User: The target is a peptidyl-tRNA hydrolase from Bacillales, possibly just one domain of it, and the binder is a nanobody.

Target: MDIKQYLLVNKEVELSPGKLAVQTAHTAARFERAVAKGIYPPLFSTDSYEAWVSGEEKKIAVRASQKQMEKLEAEGWICVRDNGHTEVEAGTLTVVISPPLSPEELPGWLKRLQLYK

Starting design: EVQLLESGGGLVQPGGSLRLSCAASGRTDSIHIMGWFRQAPGKGREFVATIRWSDGTTYYGDSVKGRFTISRDNSKNTAYLQMNSLRAEDTAVYYCAAFVLKRLPGGEYDMEYYWGQGTQVTVSS

The two are predicted to dock like this:
């Protein structure tokens, strides 16, 4: 089974390669910490997670809009925000991460997102 | 730290209504989102409803849209979940959640999740 974890990168925010690397690493670490505590984000499947961990732990980066990522954040998907241009507002949403998803578990909207290079 | 005080819940018949409350205390100035998730026996925790603290934008799970309404009172740091037209499938432990942004030394933000102790909602004849 081709199970992948999706990294949704905000296509409306310009990130340097170094910042993107740190943001994706931080988001992936938070996902694993949540699972270890028994806190599962939407679409999480124990079977898919165990199969994915026992294999190659494949990840794919895709491009997502700000509005879509804010919806996912509000639904409890694991995410990271970077420091924005305003000190009094929440930082900029940069990365949202999915659980590992099989082809059958992959939502149509996520399947249609453009690859991040 | 953030502490969440939940109230409401109980036993109701199908078609009935309940109102849940969740009051946040402690370091509440960084609350980004508040809301409810639920967990039925043998299932994972399911998204129910959340509200963005800054502007009141609401989000609902497909299974509850049109029946549940989330609202807030910023002066009391309290969220409310009005649950109408309850069904047997709504039976679960409802957990209040607060999503809090924590600024890290490198300038990025981490999302911290705080959870209440859970409130049983049972919909049964």
């Amino acid at each position: 089974m081709d199970i992948k974890q999706y990294l949704l990168v905000n296509k409306e925010v310009e990130l340097s390669p170094g910042k993107l690397a740190v943001q994706t690493a931080h988001t992936a670490a938070r996902f694993e910490r949540a699972v270890a505590k028994g806190i599962y984000p939407p679409l999480f499947s124990t079977d898919s997670y165990e199969a994915w961990v026992s294999g190659e732990e494949k990840k794919i980066a895709v491009r997502a809009s700000q509005k879509q990522m804010e919806k996912l954040e509000a639904e409890g998907w694991i995410c990271v925000r970077d420091n924005g241009h305003t000190e009094v507002e929440a930082g900029t949403l940069t990365v949202v991460i999915s659980p590992p998803l099989s082809p059958e578990e992959l939502p149509g909207w996520l399947k249609r997102l453009q690859l991040y290079k | 730290e953030v502490q969440l005080l939940e109230s409401g819940g109980g036993l109701v018949q199908p078609g009935g209504s309940l109102r849940l409350s969740c009051a946040a205390s402690g370091r509440t100035d960084s609350i980004h989102i508040m809301g409810w998730f639920r967990q039925a026996p043998g299932k994972g925790r399911e998204f129910v409803a959340t509200i963005r603290w800054s502007d009141g934008t609401t989000y609902y799970g497909d299974s509850v849209k049109g029946r549940f309404t989330i609202s807030r009172d910023n002066s009391k740091n309290t969220a409310y979940l009005q649950m109408n037209s309850l069904r047997a499938e709504d039976t679960a432990v409802y957990y209040c959640a607060a999503f809090v942004l924590k600024r890290l030394p490198g300038g990025e933000y981490d999302m911290e999740y705080y959870w209440g102790q859970g409130t049983q909602v049972t919909v049964s004849s």

How does the design sit on the target?

Expert: All structures and binding changes here are computed, not measured. Numbering runs sequentially along each chain, without an antibody scheme.

The binder's CDR1, CDR2 and framework gather around the target helix running from Glu70 to Glu75. Binder His32 hydrogen-bonds to Glu73, Arg52 forms a salt bridge with Glu70, and Tyr59 rests against Lys71 and Ala74. In CDR3, Tyr109 pairs its backbone with the target strand at Arg81, and Asp110 forms a salt bridge with target Arg30.

User: Does Tyr113→Phe, in CDR3, improve complementarity with the target?

Expert: Yes, predicted binding improves. The tyrosine lies against target Ile78, whereas the phenylalanine meets Gly76, and binder Tyr109 loses its touch on Gly91. Removing the hydroxyl may let the ring settle differently, but the contacts offer no clear explanation. This candidate becomes the working design.

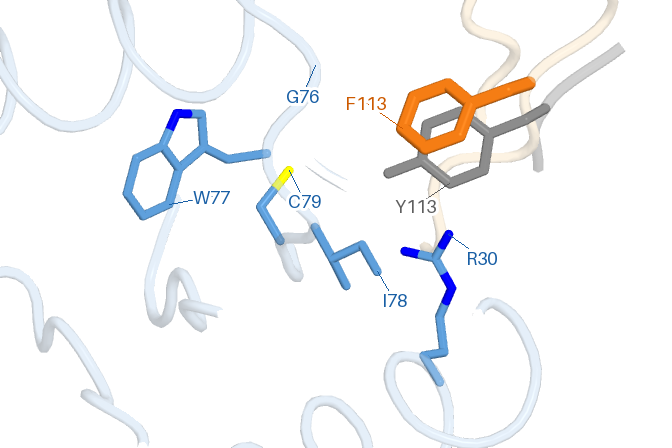
Tyr113→Phe near target Gly76, Trp77 and Ile78, with the old side chain gray, the new one orange and target residues blue. Only one of the repeated predictions is pictured each time, with dashes for its possible hydrogen bonds; the text counts only contacts that most of the models share.

User: True or false: Ile33→Asp, in CDR1, would outperform the working design.

Expert: False, it is predicted to underperform by a wide margin. Isoleucine nestles against target Glu73 and Ala74, while aspartate only grazes Ala74. The binder's His32 hydrogen bond and Arg52 salt bridge also disappear. Trading a hydrophobic side chain for a negative charge beside an acidic helix probably unsettles the whole patch. Ile33 stays.

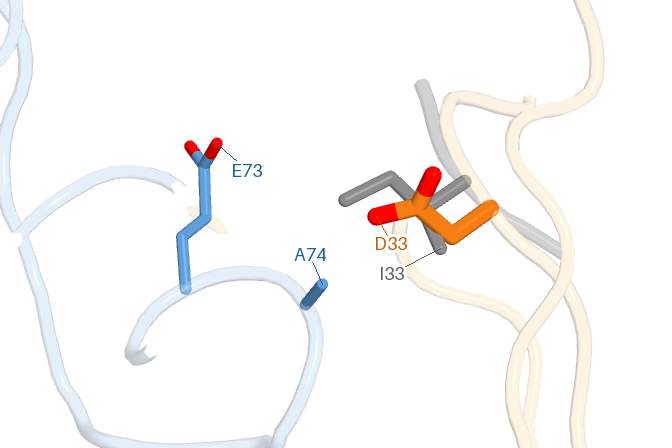
Ile33→Asp beside target Glu73 and Ala74.

User: Does His32→Tyr, next door, compromise recognition of the target?

Expert: Yes, predicted recognition suffers. Tyrosine keeps the hydrogen bond to target Glu73 and adds one to Arg81, but binder Arg52 loses its salt bridge and Phe99 slips off Ala74. The larger ring may gain its contacts at its neighbors' expense. His32 is retained.

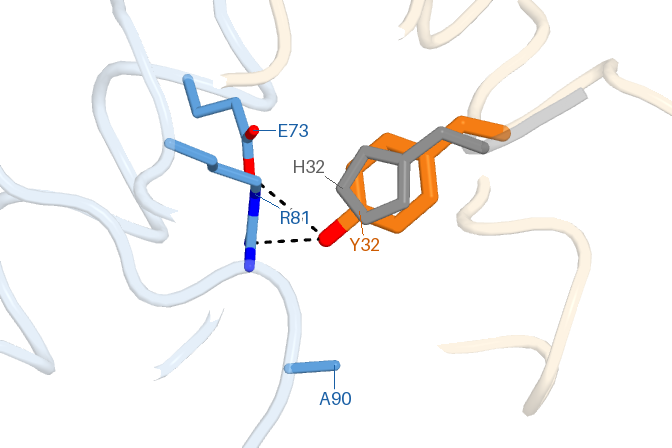
His32→Tyr with target Glu73, Arg81 and Ala90.

User: Does Glu108→Phe, in CDR3, reduce affinity?

Expert: No, it raises the predicted affinity. Glutamate touches target Gln23 and Val80, and phenylalanine extends that to Val22 and His26, spanning helix and strand. Binder Gly107 also gains a backbone hydrogen bond with Asn83. The ring plausibly covers a partly hydrophobic surface that a carboxylate suits poorly. Phe108 joins the working design.

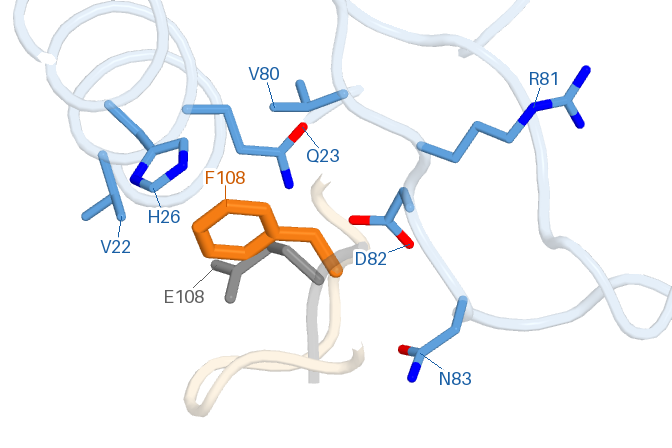
Glu108→Phe among target Val22, Gln23, His26 and Val80.

User: Does Tyr109→Val give a better fit?

Expert: No, predicted binding is essentially unchanged. Valine gives up the tyrosine's contact with target Ala90 and its hydrogen bond to the Glu89 backbone, which binder Arg103 now reaches instead. The backbone pairing with Arg81 survives and may matter more than the ring. The working design keeps Tyr109.

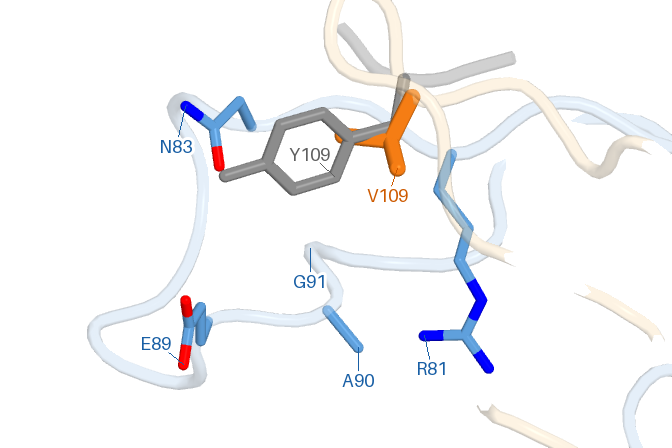
Tyr109→Val near target Arg81, Asn83, Glu89 and Ala90.

User: True or false: Asp110→Tyr, also in CDR3, would beat the working design.

Expert: False, the two roughly tie in the predictions. Aspartate has a salt bridge with target Arg30 and a hydrogen bond to His26, while tyrosine simply leans on Arg30. Binder Met111 loses its backbone bond to Arg30, and Phe113 picks up Ile78. The new packing may offset the lost polar bonds. Asp110 remains.

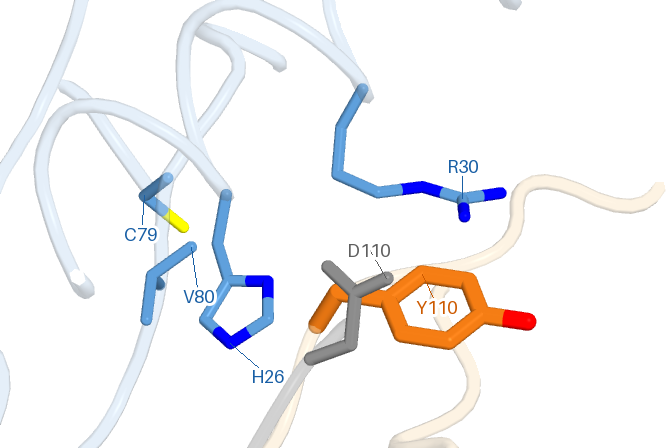
Asp110→Tyr beside target His26 and Arg30.

User: Does Tyr109→Phe impair recognition?

Expert: No, predicted recognition is about the same. Phenylalanine keeps the backbone pairing and the contacts with target Arg81, Asn83 and Ala90, losing only the hydrogen bond to Glu89. As with valine, the hydroxyl looks dispensable. The substitution is not adopted.

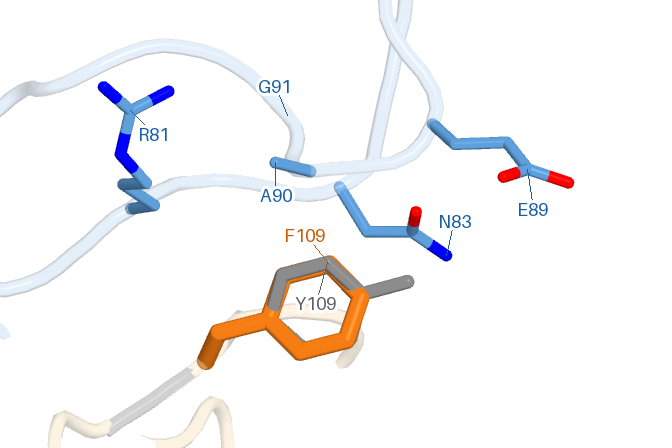
Tyr109→Phe with target Arg81, Asn83, Glu89 and Ala90.

User: Does Phe108→Asp lower affinity?

Expert: Yes, it lowers the predicted affinity. Aspartate forms a salt bridge with target Lys19 and hydrogen bonds to Gln23 and the Asn83 backbone, but it abandons the ring's packing and sits near the like charge of Asp82. Binder Gly107 loses its backbone bond too. With glutamate also trailing phenylalanine, this site appears to prefer nonpolar cover to an acid. Phe108 stays.

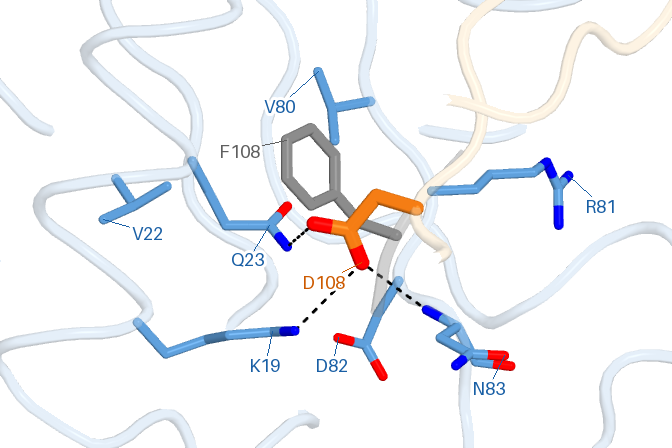
Phe108→Asp near target Lys19, Gln23, Val80 and Asp82.

User: Does Phe113→Gln improve complementarity?

Expert: No, modelled binding hardly moves. Glutamine replaces the ring's contact with target Gly76 by a hydrogen bond to that residue's backbone, while binder Phe99 loses Ala74. An aromatic ring seems optional here, so the earlier gain is hard to ascribe to hydrophobicity alone. Phe113 is kept.

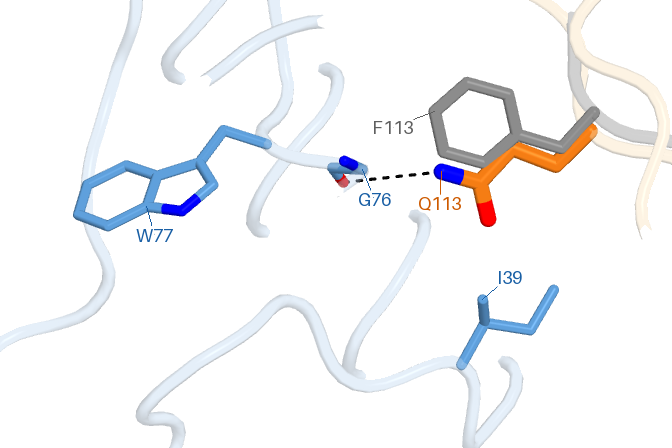
Phe113→Gln near target Ile39, Gly76 and Trp77.

User: True or false: Phe99→Ser with Met111→Asp, both in CDR3, would outperform the working design.

Expert: False, predicted binding is far weaker. Phe99 covers target Ala74 and Gly76, whereas serine makes no lasting contact. Methionine lies against target Glu73, and aspartate puts a like charge there. The binder's Arg52 salt bridge also goes. Both lost packing and repulsion are plausible causes, and this pair cannot separate them. Neither substitution is kept.

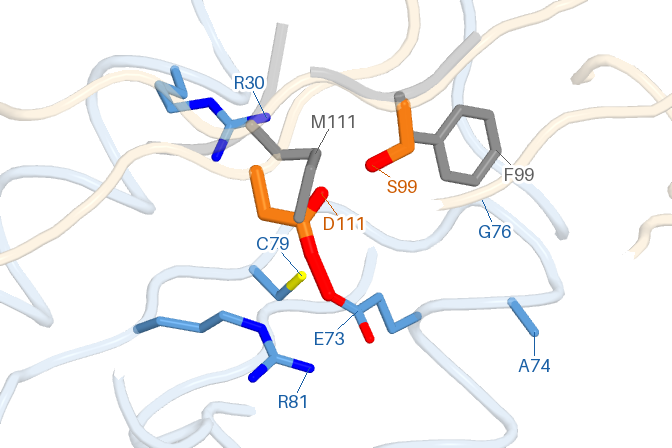
Phe99→Ser and Met111→Asp with target Arg30, Glu73, Ala74 and Gly76.

User: Do Phe108→Leu and Phe113→Leu together compromise recognition?

Expert: No, predicted recognition is largely unaffected. Leu108 holds on to target Gln23 and Val80, releases Val22 and His26, and adds Asp82. Leu113 leaves Gly76 without finding a stable partner. An aliphatic side chain may therefore suffice at 108, although the two effects could be masking each other. Both phenylalanines remain.

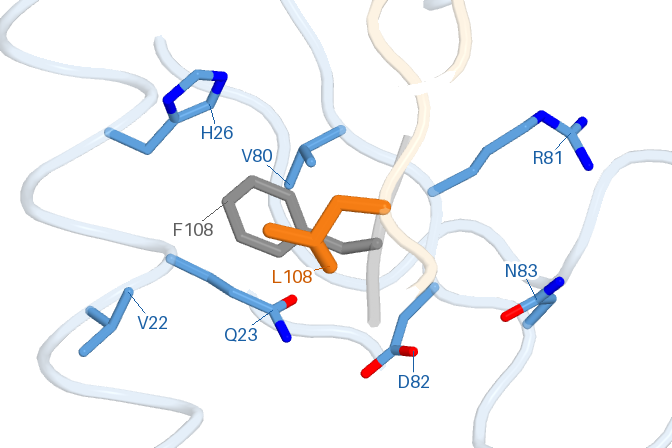
Phe108→Leu among target Val22, Gln23, His26, Val80 and Asp82.

User: Do Leu101→Phe and Gly107→Tyr, both in CDR3, reduce affinity?

Expert: Yes, the expected affinity falls. Position 101 trades target Ala90 for Arg81, while Tyr107 preserves the backbone bond with Asn83 and adds contacts with His85 and Thr86. These changes don't account for the decline. Extra bulk or the loss of glycine's flexibility might strain the loop, but neither substitution is isolated. The candidate is set aside.

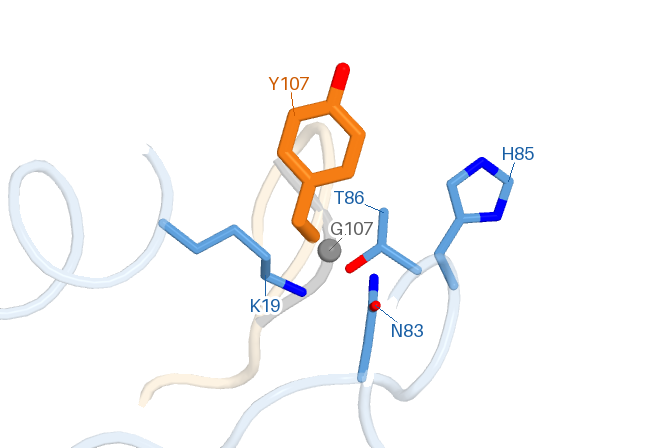
Gly107→Tyr near target Asn83, His85 and Thr86.

User: Does Trp53→Met in CDR2, together with Phe99→Ala, improve the fit?

Expert: No, predicted binding worsens sharply. Neither side chain at 53 engages the target consistently. Alanine at 99 gives up target Ala74 and Gly76, and binder Met111 loses its backbone bond to Arg30. Both candidates that shrink Phe99 fare badly, which suggests the ring matters, though Trp53 could be supporting the binder's own loops. The working design stands.

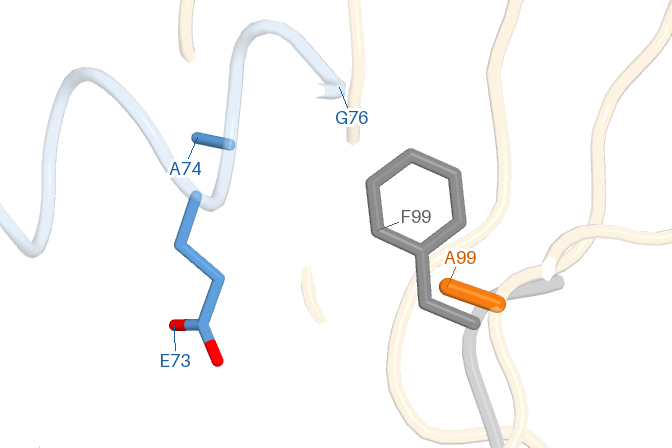
Phe99→Ala beside target Glu73, Ala74 and Gly76.

User: True or false: Thr50→His with Tyr59→Asp, both in CDR2, would bind better than the working design.

Expert: False, it is predicted to do far worse. Thr50 hydrogen-bonds to the backbone of target Ala74, and Tyr59 lies across Lys71 and Ala74. The candidate cannot be placed reliably on the target, so its new contacts are unknown. Crowding at 50 or an acid facing the glutamate-rich helix could be responsible, but that is conjecture. Neither is carried forward.

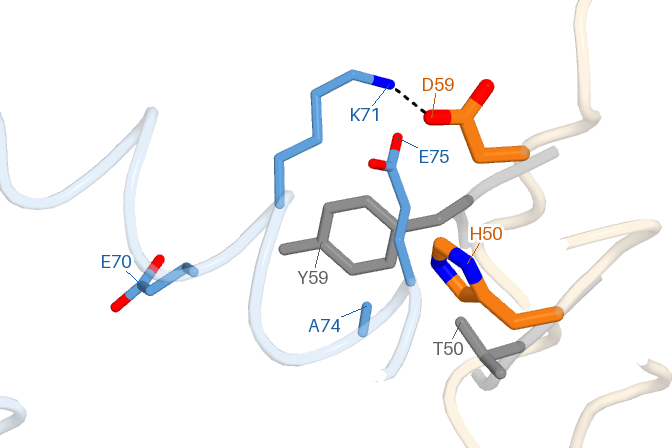
Thr50→His and Tyr59→Asp with target Glu70, Lys71, Ala74 and Glu75.

User: Do Arg52→Phe, in CDR2, and Met111→Asn compromise recognition?

Expert: No, predicted recognition improves. Phe52 exchanges the salt bridge with target Glu70 for packing against Glu73 and Ala74. Asn111 lets go of Glu73, keeps the backbone bond to Arg30, and hydrogen-bonds to the backbones of Trp77 and Cys79. Binder Phe37 and Phe99 now reach Pro41, while Ile33 and Phe99 leave Ala74. A neutral amide suits exposed backbone groups, and a ring suits the alanine surface, but the credit belongs to the pair. Both enter the working design.

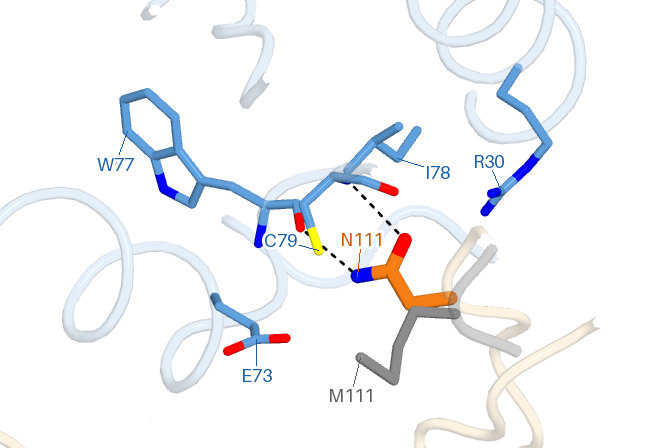
Met111→Asn near target Arg30, Glu73, Trp77 and Cys79.

User: Do His32→Arg and Tyr59→His reduce affinity?

Expert: Yes, predicted affinity drops steeply. Arginine turns the hydrogen bond with target Glu73 into a salt bridge, but brings its charge close to target Arg81. His59 keeps Ala74 and loses Lys71, and the binder's Phe37 and Phe99 come away from Pro41. Repulsion, reduced cover of the helix, or both may be at work. The candidate is dropped.

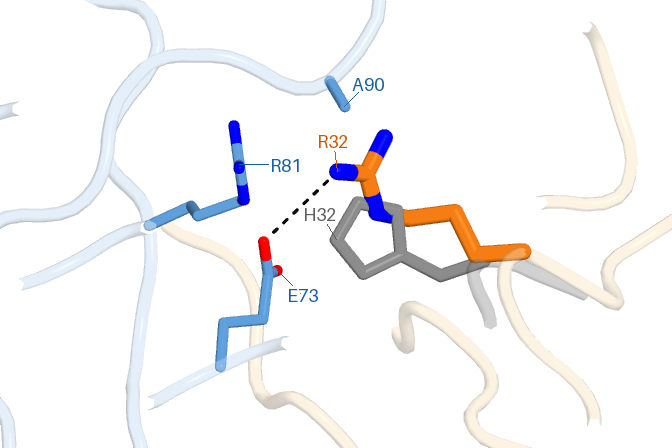
His32→Arg with target Glu73, Arg81 and Ala90.

User: Which design comes out best overall?

Expert: The one carrying Arg52→Phe, Glu108→Phe, Met111→Asn and Tyr113→Phe. It is predicted to bind far better than the starting design, and its interface is modelled with confidence.

Final design: EVQLLESGGGLVQPGGSLRLSCAASGRTDSIHIMGWFRQAPGKGREFVATIFWSDGTTYYGDSVKGRFTISRDNSKNTAYLQMNSLRAEDTAVYYCAAFVLKRLPGGFYDNEFYWGQGTQVTVSS

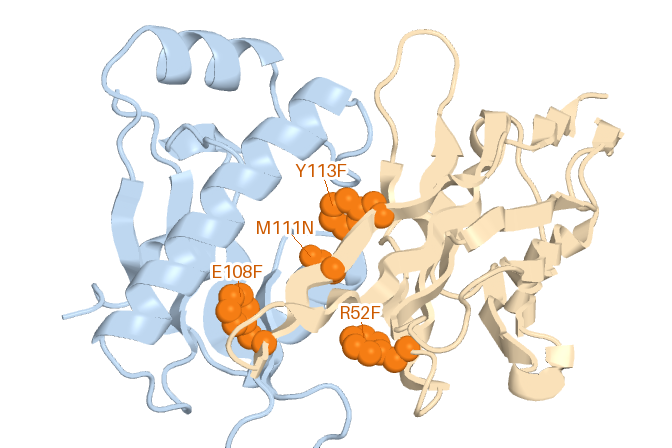
The whole final complex, with the target pale blue, the binder pale orange and side chains that differ from the start as orange spheres.

User: What does this target want from a binder?

Expert: The predictions favor close, mostly uncharged cover of the target helix around Glu73 and Ala74. On the binder, that means histidine at 32, hydrophobic isoleucine at 33, Thr50 bonding to the helix backbone, and rings at 52 and 59, with Phe99 alongside on target Pro41 and Gly76. The evidence for 50, 52, 59 and 99 comes only from paired substitutions.

Along the target strand, they favor backbone hydrogen bonds from binder 107 and 109, a sizable nonpolar side chain at 108 against target Gln23 and Val80, and, together with Phe52, an asparagine at 111 bonding to the target backbone. The side chains at 109, 110 and 113 are more forgiving, although phenylalanine is preferred to tyrosine at 113.

They argue against acids at binder 33 and 108 and a tyrosine at 32. More tentatively, they discourage acids at 59 and 111, arginine at 32, shrinking Phe99, and enlarging 101 and 107 together. A new salt bridge is no guarantee of better predicted binding, especially when a like charge sits next to the partner.